A phenylalanine on a strand of the toxin RelG, from Actinomycetes, marked the site addressed by a 122-residue nanobody. The site also took in neighbouring helices and loops. All structures were computed, and every statement about binding rests on a prediction of interface quality rather than on a measurement.

Target sequence: MTWDVRFSDAALRGLDRLPVRIAQAVIEFITRTLPENPLRMSKPLQRDFEGLRSARRGDYRVFFSLNEEAGTLLVVRIAHRRDAYRPPAPTA

Starting nanobody: ELQLVESGGGLVQAGGSLTVSCAASGRLFGYVNMAWSRQAPGKERELVAGISDGGDTYYADTVKGRFTISRDNAKNTLYLQMNSLKPEDTAMYYCAASYGNSISRPSSFYYWGQGTQVTVSG

Structure prediction before any mutation:
Amino acid sequence: MTWDVRFSDAALRGLDRLPVRIAQAVIEFITRTLPENPLRMSKPLQRDFEGLRSARRGDYRVFFSLNEEAGTLLVVRIAHRRDAYRPPAPTA
Amino acid sequence: ELQLVESGGGLVQAGGSLTVSCAASGRLFGYVNMAWSRQAPGKERELVAGISDGGDTYYADTVKGRFTISRDNAKNTLYLQMNSLKPEDTAMYYCAASYGNSISRPSSFYYWGQGTQVTVSG
């Protein structure tokens, strides 16, 4: 099963903050490697991030959710490990 | 952030040719998949062609053999060459882009331009 990879607005902003070479490596990981076995390649998150999973690419973390009915992998956050586990800013 | 601006639309007679362009701005242009979509009055939006960051292409059956999608990464520009145009090709043509992993699904595209009108009379 190949997952349809989608990005939230927050994830897109996270990509925009990365150096280009890092952003390329993270995009390739998210779109080529992670979808082949997202459960094996990630860990479930707890508390403020319940319902999400975290995958690792170097010093960067990719938070995402899976919708098995739709077959979609939604990336919700991309950040350096130092900043990745901070609670999300309030919306609007 | 990625911004998309279409140009090159206009009025053309049936059987004629037209090229539309999409200028992209953004530091990650070389890593996006891109596509052309169109919407005629009273009809649903249709993805007519897609091109991956690696050059793989997709064409809808309605345009296959007549349209050619291409990109010039040095100029950050996407093109759609339209040949053998028919009145049913009349539509607003939209440029689209995504970091996702599909070039054939409209729902996989997150960035959209404002469109350029192509009108085929004839």

Residues were numbered sequentially along each chain, not by an antibody scheme. In the starting model, the binder's CDR3 loop met the target strand around Phe7 and the adjacent helices, while CDR1 met the target between Leu15 and Gln24. Each design introduced script-chosen swaps into the best binder so far, termed the parent.

## Design 1: positions 108 and 110

Swapping Ser108 to Thr and Tyr110 to Thr in CDR3 made predicted binding essentially no different. Ser108 had hydrogen-bonded to target Asp4, while Tyr110 had rested against target Arg6 and Phe7 and bonded to the Phe7 backbone. Thr108 only grazed target Asp4 and Arg6, and Thr110 only grazed target Leu12. The original contacts therefore seemed to bring little net benefit. The starting nanobody remained the parent.

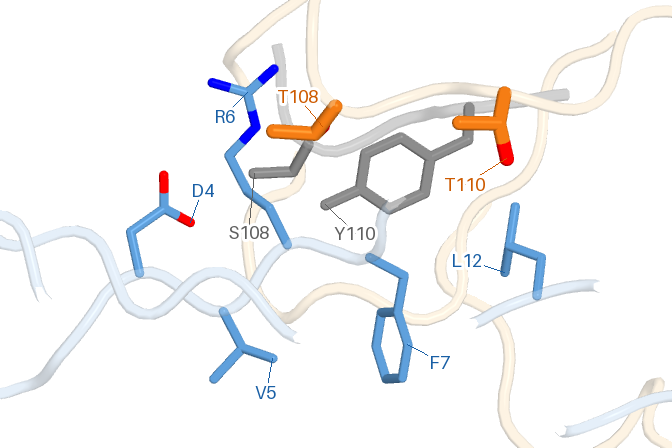
Ser108 to Thr and Tyr110 to Thr near target Asp4, Arg6, Phe7 and Leu12, with old side chains gray, new ones orange and target residues blue. Only one of the repeated predictions is pictured each time, with dashes for its possible hydrogen bonds; the description keeps to bonds found in a majority of the models.

## Design 2: positions 27 and 99

In the variant combining Arg27 to Leu in CDR1 with Tyr99 to Phe in CDR3, the predicted interaction was weakened. Arg27 had hydrogen-bonded to the backbone of target Leu15, Asp16 and Leu18, and Tyr99 had nestled among target Phe7, Leu12, Leu15 and Ile27. The variant could not be placed reliably on the target. A leucine side chain cannot donate hydrogen bonds, and phenylalanine lacks the tyrosine hydroxyl, so either swap could have contributed. Neither was kept.

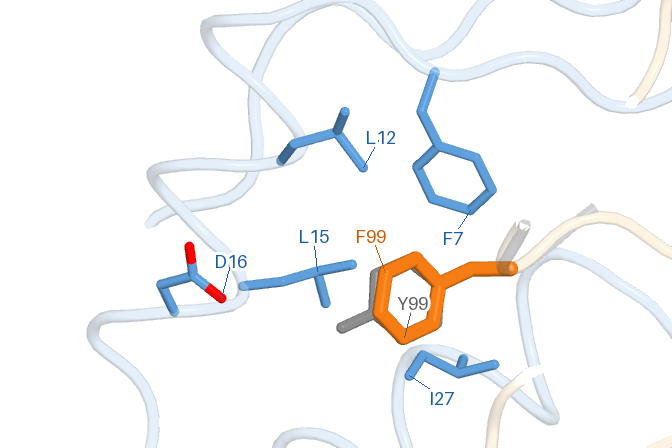
Tyr99 to Phe, overlaid on the parent's pose, with target Phe7, Leu12, Leu15 and Ile27.

## Design 3: position 110

The Tyr110 to Asn variant far outperformed the parent in predicted binding. Asn110 preserved the hydrogen bond to the backbone of target Phe7, but lay against target Leu12 instead of Arg6 and Phe7. In CDR1, binder Tyr31 also moved its hydrogen bond from target Gln24 to Glu28. A compact amide may have satisfied the strand backbone without the need to accommodate a bulky ring. This design became the parent.

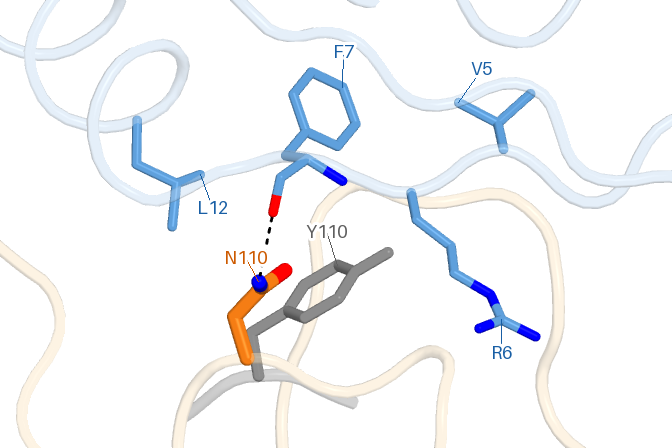
Tyr110 to Asn beside target Val5, Arg6, Phe7 and Leu12.

## Design 4: position 101

Carrying Asn101 to Leu in CDR3, the binder was impaired in predicted binding relative to the parent. Asn101 had hydrogen-bonded to the backbone of target Trp3 and Val5. Leu101 made a main-chain bond with Val5 and nonpolar contacts with target Val5 and Thr31, but no bond to Trp3. The salt bridge from binder Asp53 to target Arg32 and the bond from binder Ser108 to target Asp4 also disappeared. Leucine is close to asparagine in size, which suggested that the polar amide mattered here. Asn101 was retained.

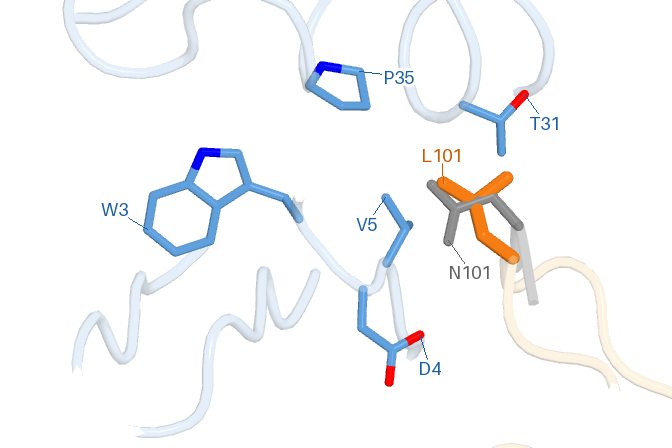
Asn101 to Leu with target Trp3, Val5 and Thr31.

## Design 5: positions 31 and 105

For Tyr31 to His in CDR1 with Arg105 to Trp in CDR3, the computed verdict was a loss. Tyr31 had contacted target Gln24, Ile27 and Glu28, whereas His31 reached only Gln24. Arg105 had formed a salt bridge with target Asp4, albeit near the like charge of target Arg6, and Trp105 found no lasting partner. Binder Asp53 again lost its salt bridge. Reduced helix coverage and lost charge pairing were both plausible causes, and the pair was discarded.

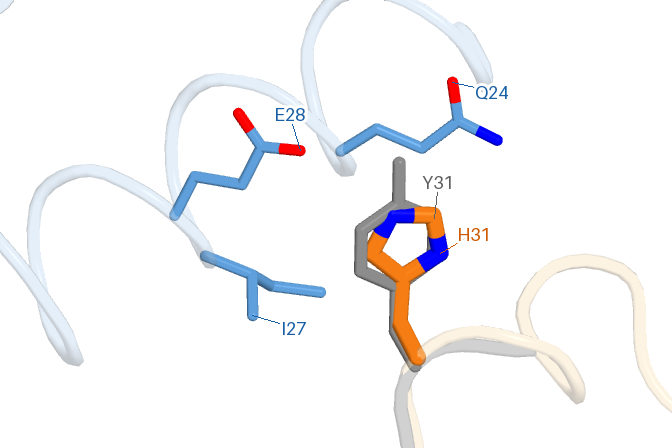
Tyr31 to His against target Gln24, Ile27 and Glu28.

## Design 6: position 99

Predicted affinity after swapping Tyr99 to Ile was greatly reduced. The tyrosine ring had spanned the hydrophobic patch of target Phe7, Leu12, Leu15 and Ile27, and without it the binder's placement became uncertain. Hydrophobicity alone was apparently insufficient, perhaps because the shorter, branched isoleucine lacked the ring's reach and flat face. The parent was unchanged.

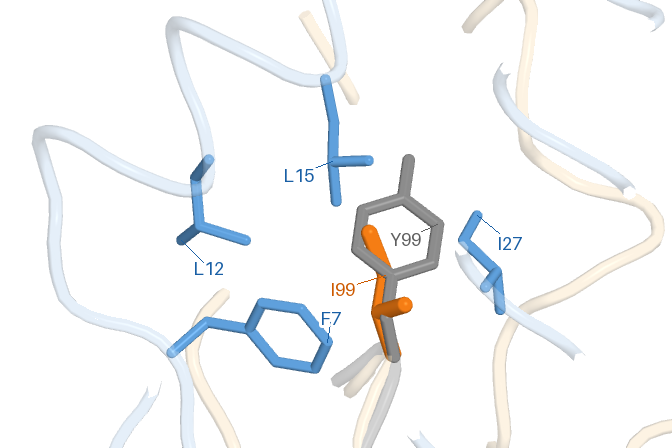
Tyr99 to Ile among target Phe7, Leu12, Leu15 and Ile27.

## Design 7: positions 99 and 100

Swapping Tyr99 to His and Gly100 to Val in CDR3 made predicted binding far weaker. In the parent, Gly100 lightly brushed target Val5, Phe7 and Thr31, next to the patch covered by Tyr99. No dependable arrangement emerged for the variant. Histidine offered a smaller, more polar ring, and valine may have crowded the interface or strained the loop, but their effects could not be separated. Both were dropped.

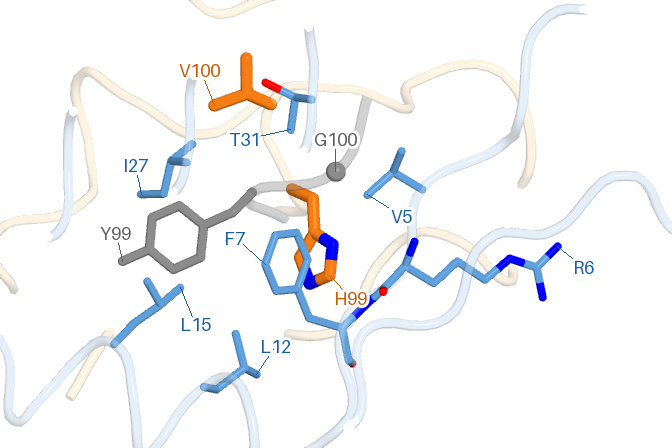
Tyr99 to His and Gly100 to Val, overlaid on the parent's pose, with target Val5, Phe7, Leu12, Leu15, Ile27 and Thr31.

## Design 8: position 102

In the Ser102 to Asn variant, the modelled interaction with the target was preserved. This CDR3 serine had only skimmed target Asp4, and the longer asparagine settled against it, while binder Asp53 lost its salt bridge to target Arg32. These changes either offset each other or mattered little. The swap was not carried forward.

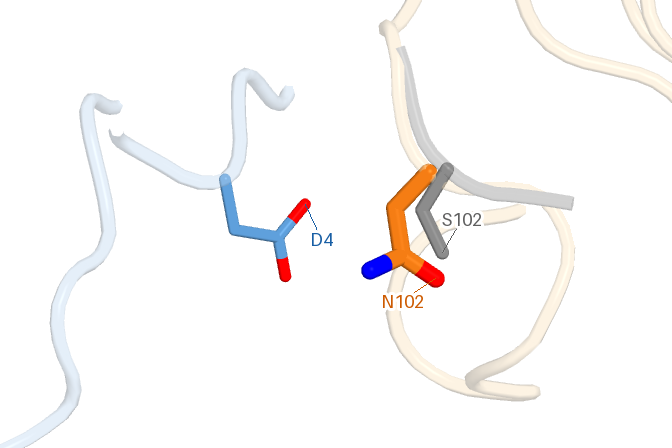
Ser102 to Asn next to target Asp4.

## Design 9: positions 28 and 111

The variant with Leu28 to Gly in CDR1 and Tyr111 to Phe in CDR3 underperformed the parent in predicted binding. Gly28 gave up the leucine's contact with target Ala23, whereas Phe111 lay against target Leu12 as the tyrosine had. Hydrogen bonds from binder Tyr31 to target Glu28 and from binder Ser107 to target Arg6 were also lost. The contacts suggested that glycine removed useful packing and loosened CDR1, although that swap was not tested alone. Neither swap was adopted.

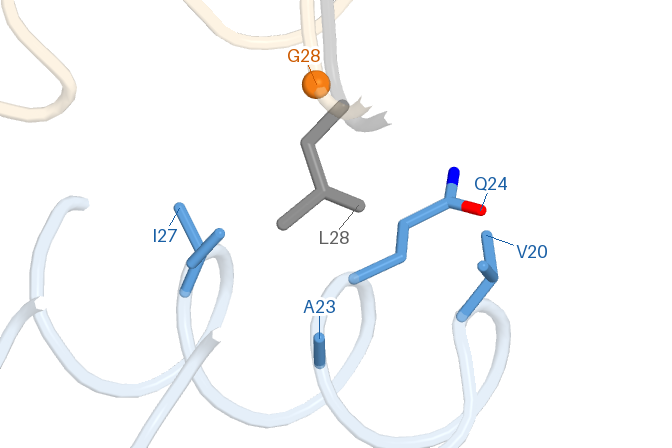
Leu28 to Gly facing target Val20, Ala23, Gln24 and Ile27.

## Design 10: position 101

Carrying Asn101 to Tyr, the binder was severely impaired in computed binding. The hydrogen bonds to the backbone of target Trp3 and Val5 gave way to glancing contacts with target Val5 and Arg32. A new contact between binder Leu28 and target Leu15 did not compensate. Tyrosine fared worse than leucine had, consistent with a position that needed both an amide and modest size. The parent kept Asn101.

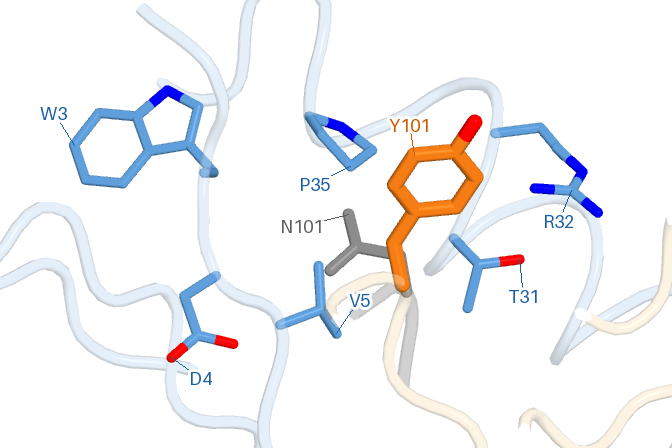
Asn101 to Tyr with target Trp3, Val5, Thr31 and Arg32.

## Design 11: position 99

For Tyr99 to Glu, the predicted verdict was a large loss. The modelling did not settle on a credible complex, so new contacts could not be assigned. Placing a carboxylate among target Phe7, Leu12, Leu15 and Ile27 would probably have stripped water from a charge while also forfeiting the ring's packing. The swap was rejected.

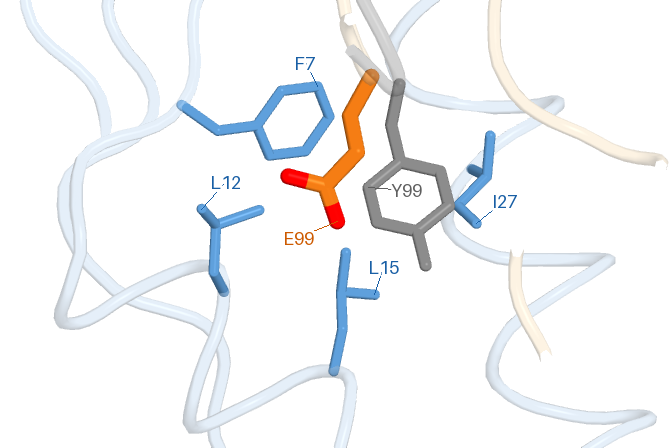
Tyr99 to Glu, overlaid on the parent's pose, with target Phe7, Leu12, Leu15 and Ile27.

## Design 12: position 100

Expected affinity after swapping Gly100 to Phe was sharply reduced. Glycine had made only faint contact with target Val5, Phe7 and Thr31, yet its replacement left the binder without a well-defined position. Glycine may have been useful because it occupied little room, or because it allowed a backbone shape that other residues disfavor. Gly100 stayed.

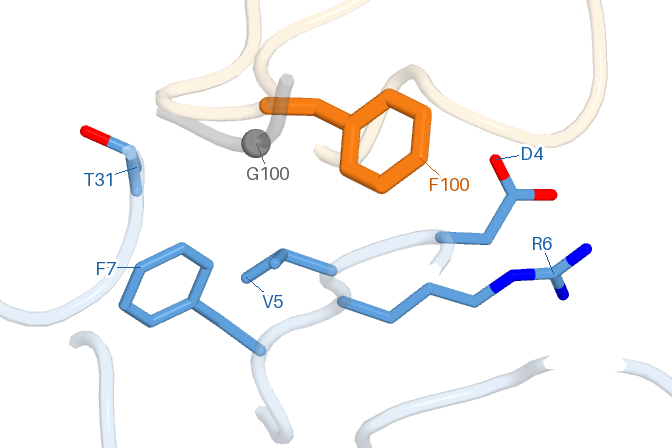
Gly100 to Phe near target Val5, Phe7 and Thr31.

## Design 13: positions 31 and 53

Swapping Tyr31 to Leu in CDR1 and Asp53 to Ser in CDR2 made predicted binding stronger. Leu31 kept the contacts with target Gln24 and Ile27, lost those with Glu28 and added Ala23. Nearby, binder Leu28 gained contacts with target Leu15 and Val20. Ser53 relinquished the salt bridge to target Arg32 and made no stable replacement. Closer nonpolar packing of CDR1 on the helices was a plausible explanation, although neither swap was isolated. Both joined Asn110 in the new parent.

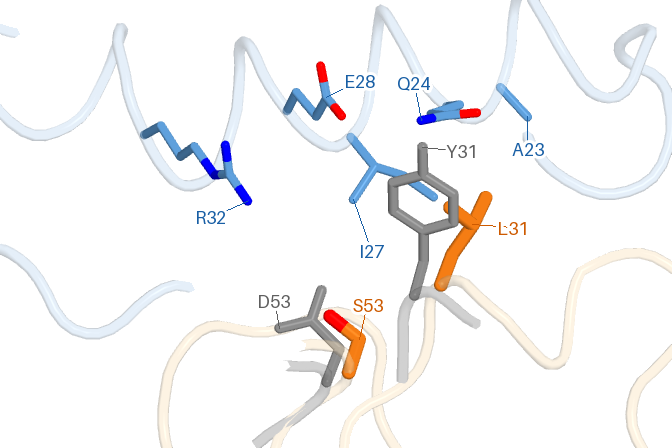
Tyr31 to Leu and Asp53 to Ser with target Ala23, Gln24, Ile27, Glu28 and Arg32.

## Design 14: positions 31 and 110

In the variant combining Leu31 to Tyr with Asn110 to Tyr, the predicted interaction was greatly weakened. Tyr31 touched target Gln24 but not Ala23 or Ile27, and binder Leu28 lost contact with target Leu15. Tyr110 kept the bond to the target Phe7 backbone and the contact with Leu12, while adding packing against target Arg6 and Phe7. As in design 3, broader contact at position 110 did not come with a better prediction, although both reversions may have contributed. Leu31 and Asn110 were retained.

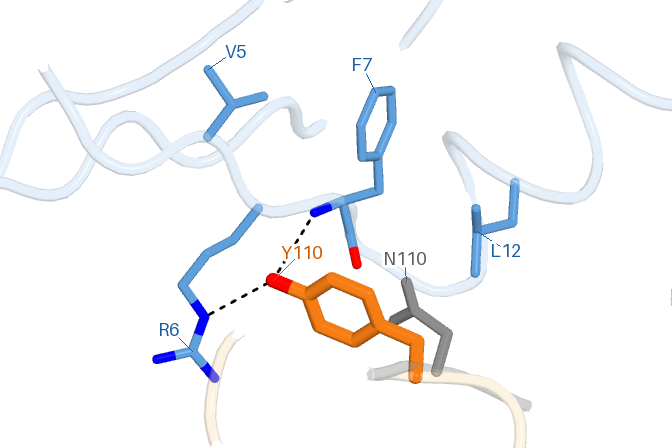
Asn110 to Tyr beside target Val5, Arg6, Phe7 and Leu12.

## Design 15: positions 32 and 107

The variant with Val32 to Ala in CDR1 and Ser107 to Gly in CDR3 outperformed the parent in modelled binding. Neither residue at position 32 made persistent contact with the target. Ser107 had hydrogen-bonded to target Arg6, and Gly107 did so through its backbone. The contacts did not explain the gain, though smaller side chains might have eased the fit of the loops. Both swaps were carried forward.

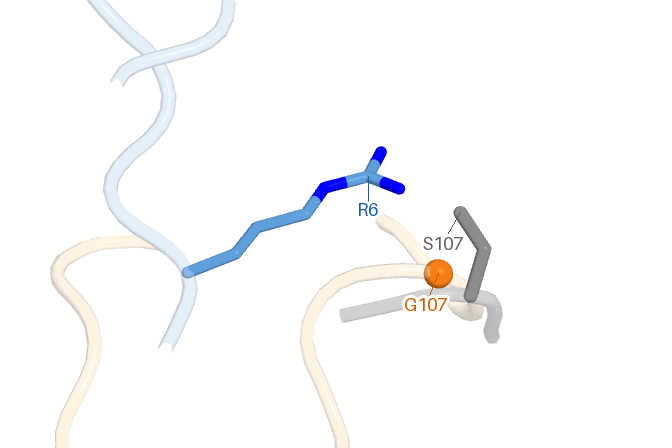
Ser107 to Gly next to target Arg6.

## Design 16: position 109

Carrying Phe109 to Tyr in CDR3, the binder was essentially unchanged in predicted binding. Neither ring engaged the target consistently, so the added hydroxyl presumably had no partner there. The parent was kept.

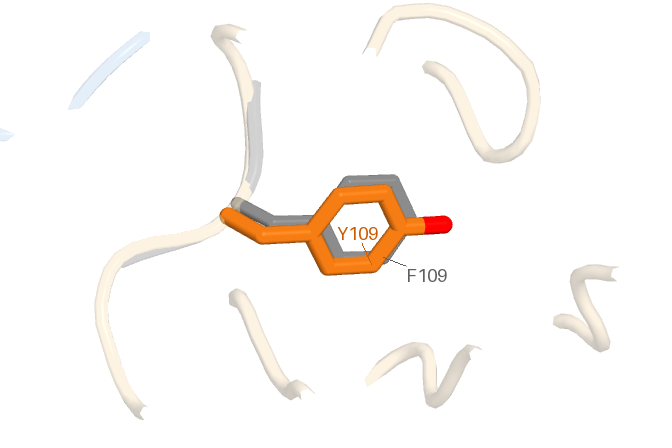
Phe109 to Tyr, with no target residue close enough to be drawn.

## The resulting binder

Design 15 was the best overall, with a confidently modelled interface and far better predicted binding than the starting nanobody. It carried Tyr31 to Leu, Val32 to Ala, Asp53 to Ser, Ser107 to Gly and Tyr110 to Asn.

Final nanobody: ELQLVESGGGLVQAGGSLTVSCAASGRLFGLANMAWSRQAPGKERELVAGISSGGDTYYADTVKGRFTISRDNAKNTLYLQMNSLKPEDTAMYYCAASYGNSISRPGSFNYWGQGTQVTVSG

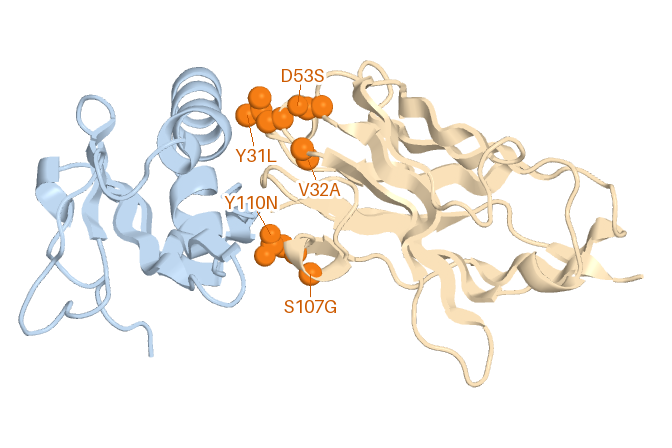
The whole final complex, with the target pale blue, the binder pale orange and side chains that differ from the start as orange spheres.

The predictions favored a binder with tyrosine at position 99, covering target Phe7, Leu12, Leu15 and Ile27, followed by glycine at 100. Along the target strand they favored compact amides, with Asn101 bonding to the backbone of target Trp3 and Val5, and Asn110 to that of Phe7. Binder Arg105 and Ser108 met target Asp4, Gly107 met target Arg6, and Tyr111 met target Leu12, although their individual importance was not established.

On the helical side, the favored binder had leucines at 28 and 31 for nonpolar packing, and Arg27 to donate hydrogen bonds to the backbone of target Asp16 and Leu18. These preferences, like those for small residues at 32 and 107, came only from paired swaps. The salt bridge to target Arg32 appeared dispensable. The predictions argued most clearly against a branched aliphatic or acidic residue at binder position 99, bulk at 100, a nonpolar or aromatic replacement at 101, and a return to tyrosine at 110.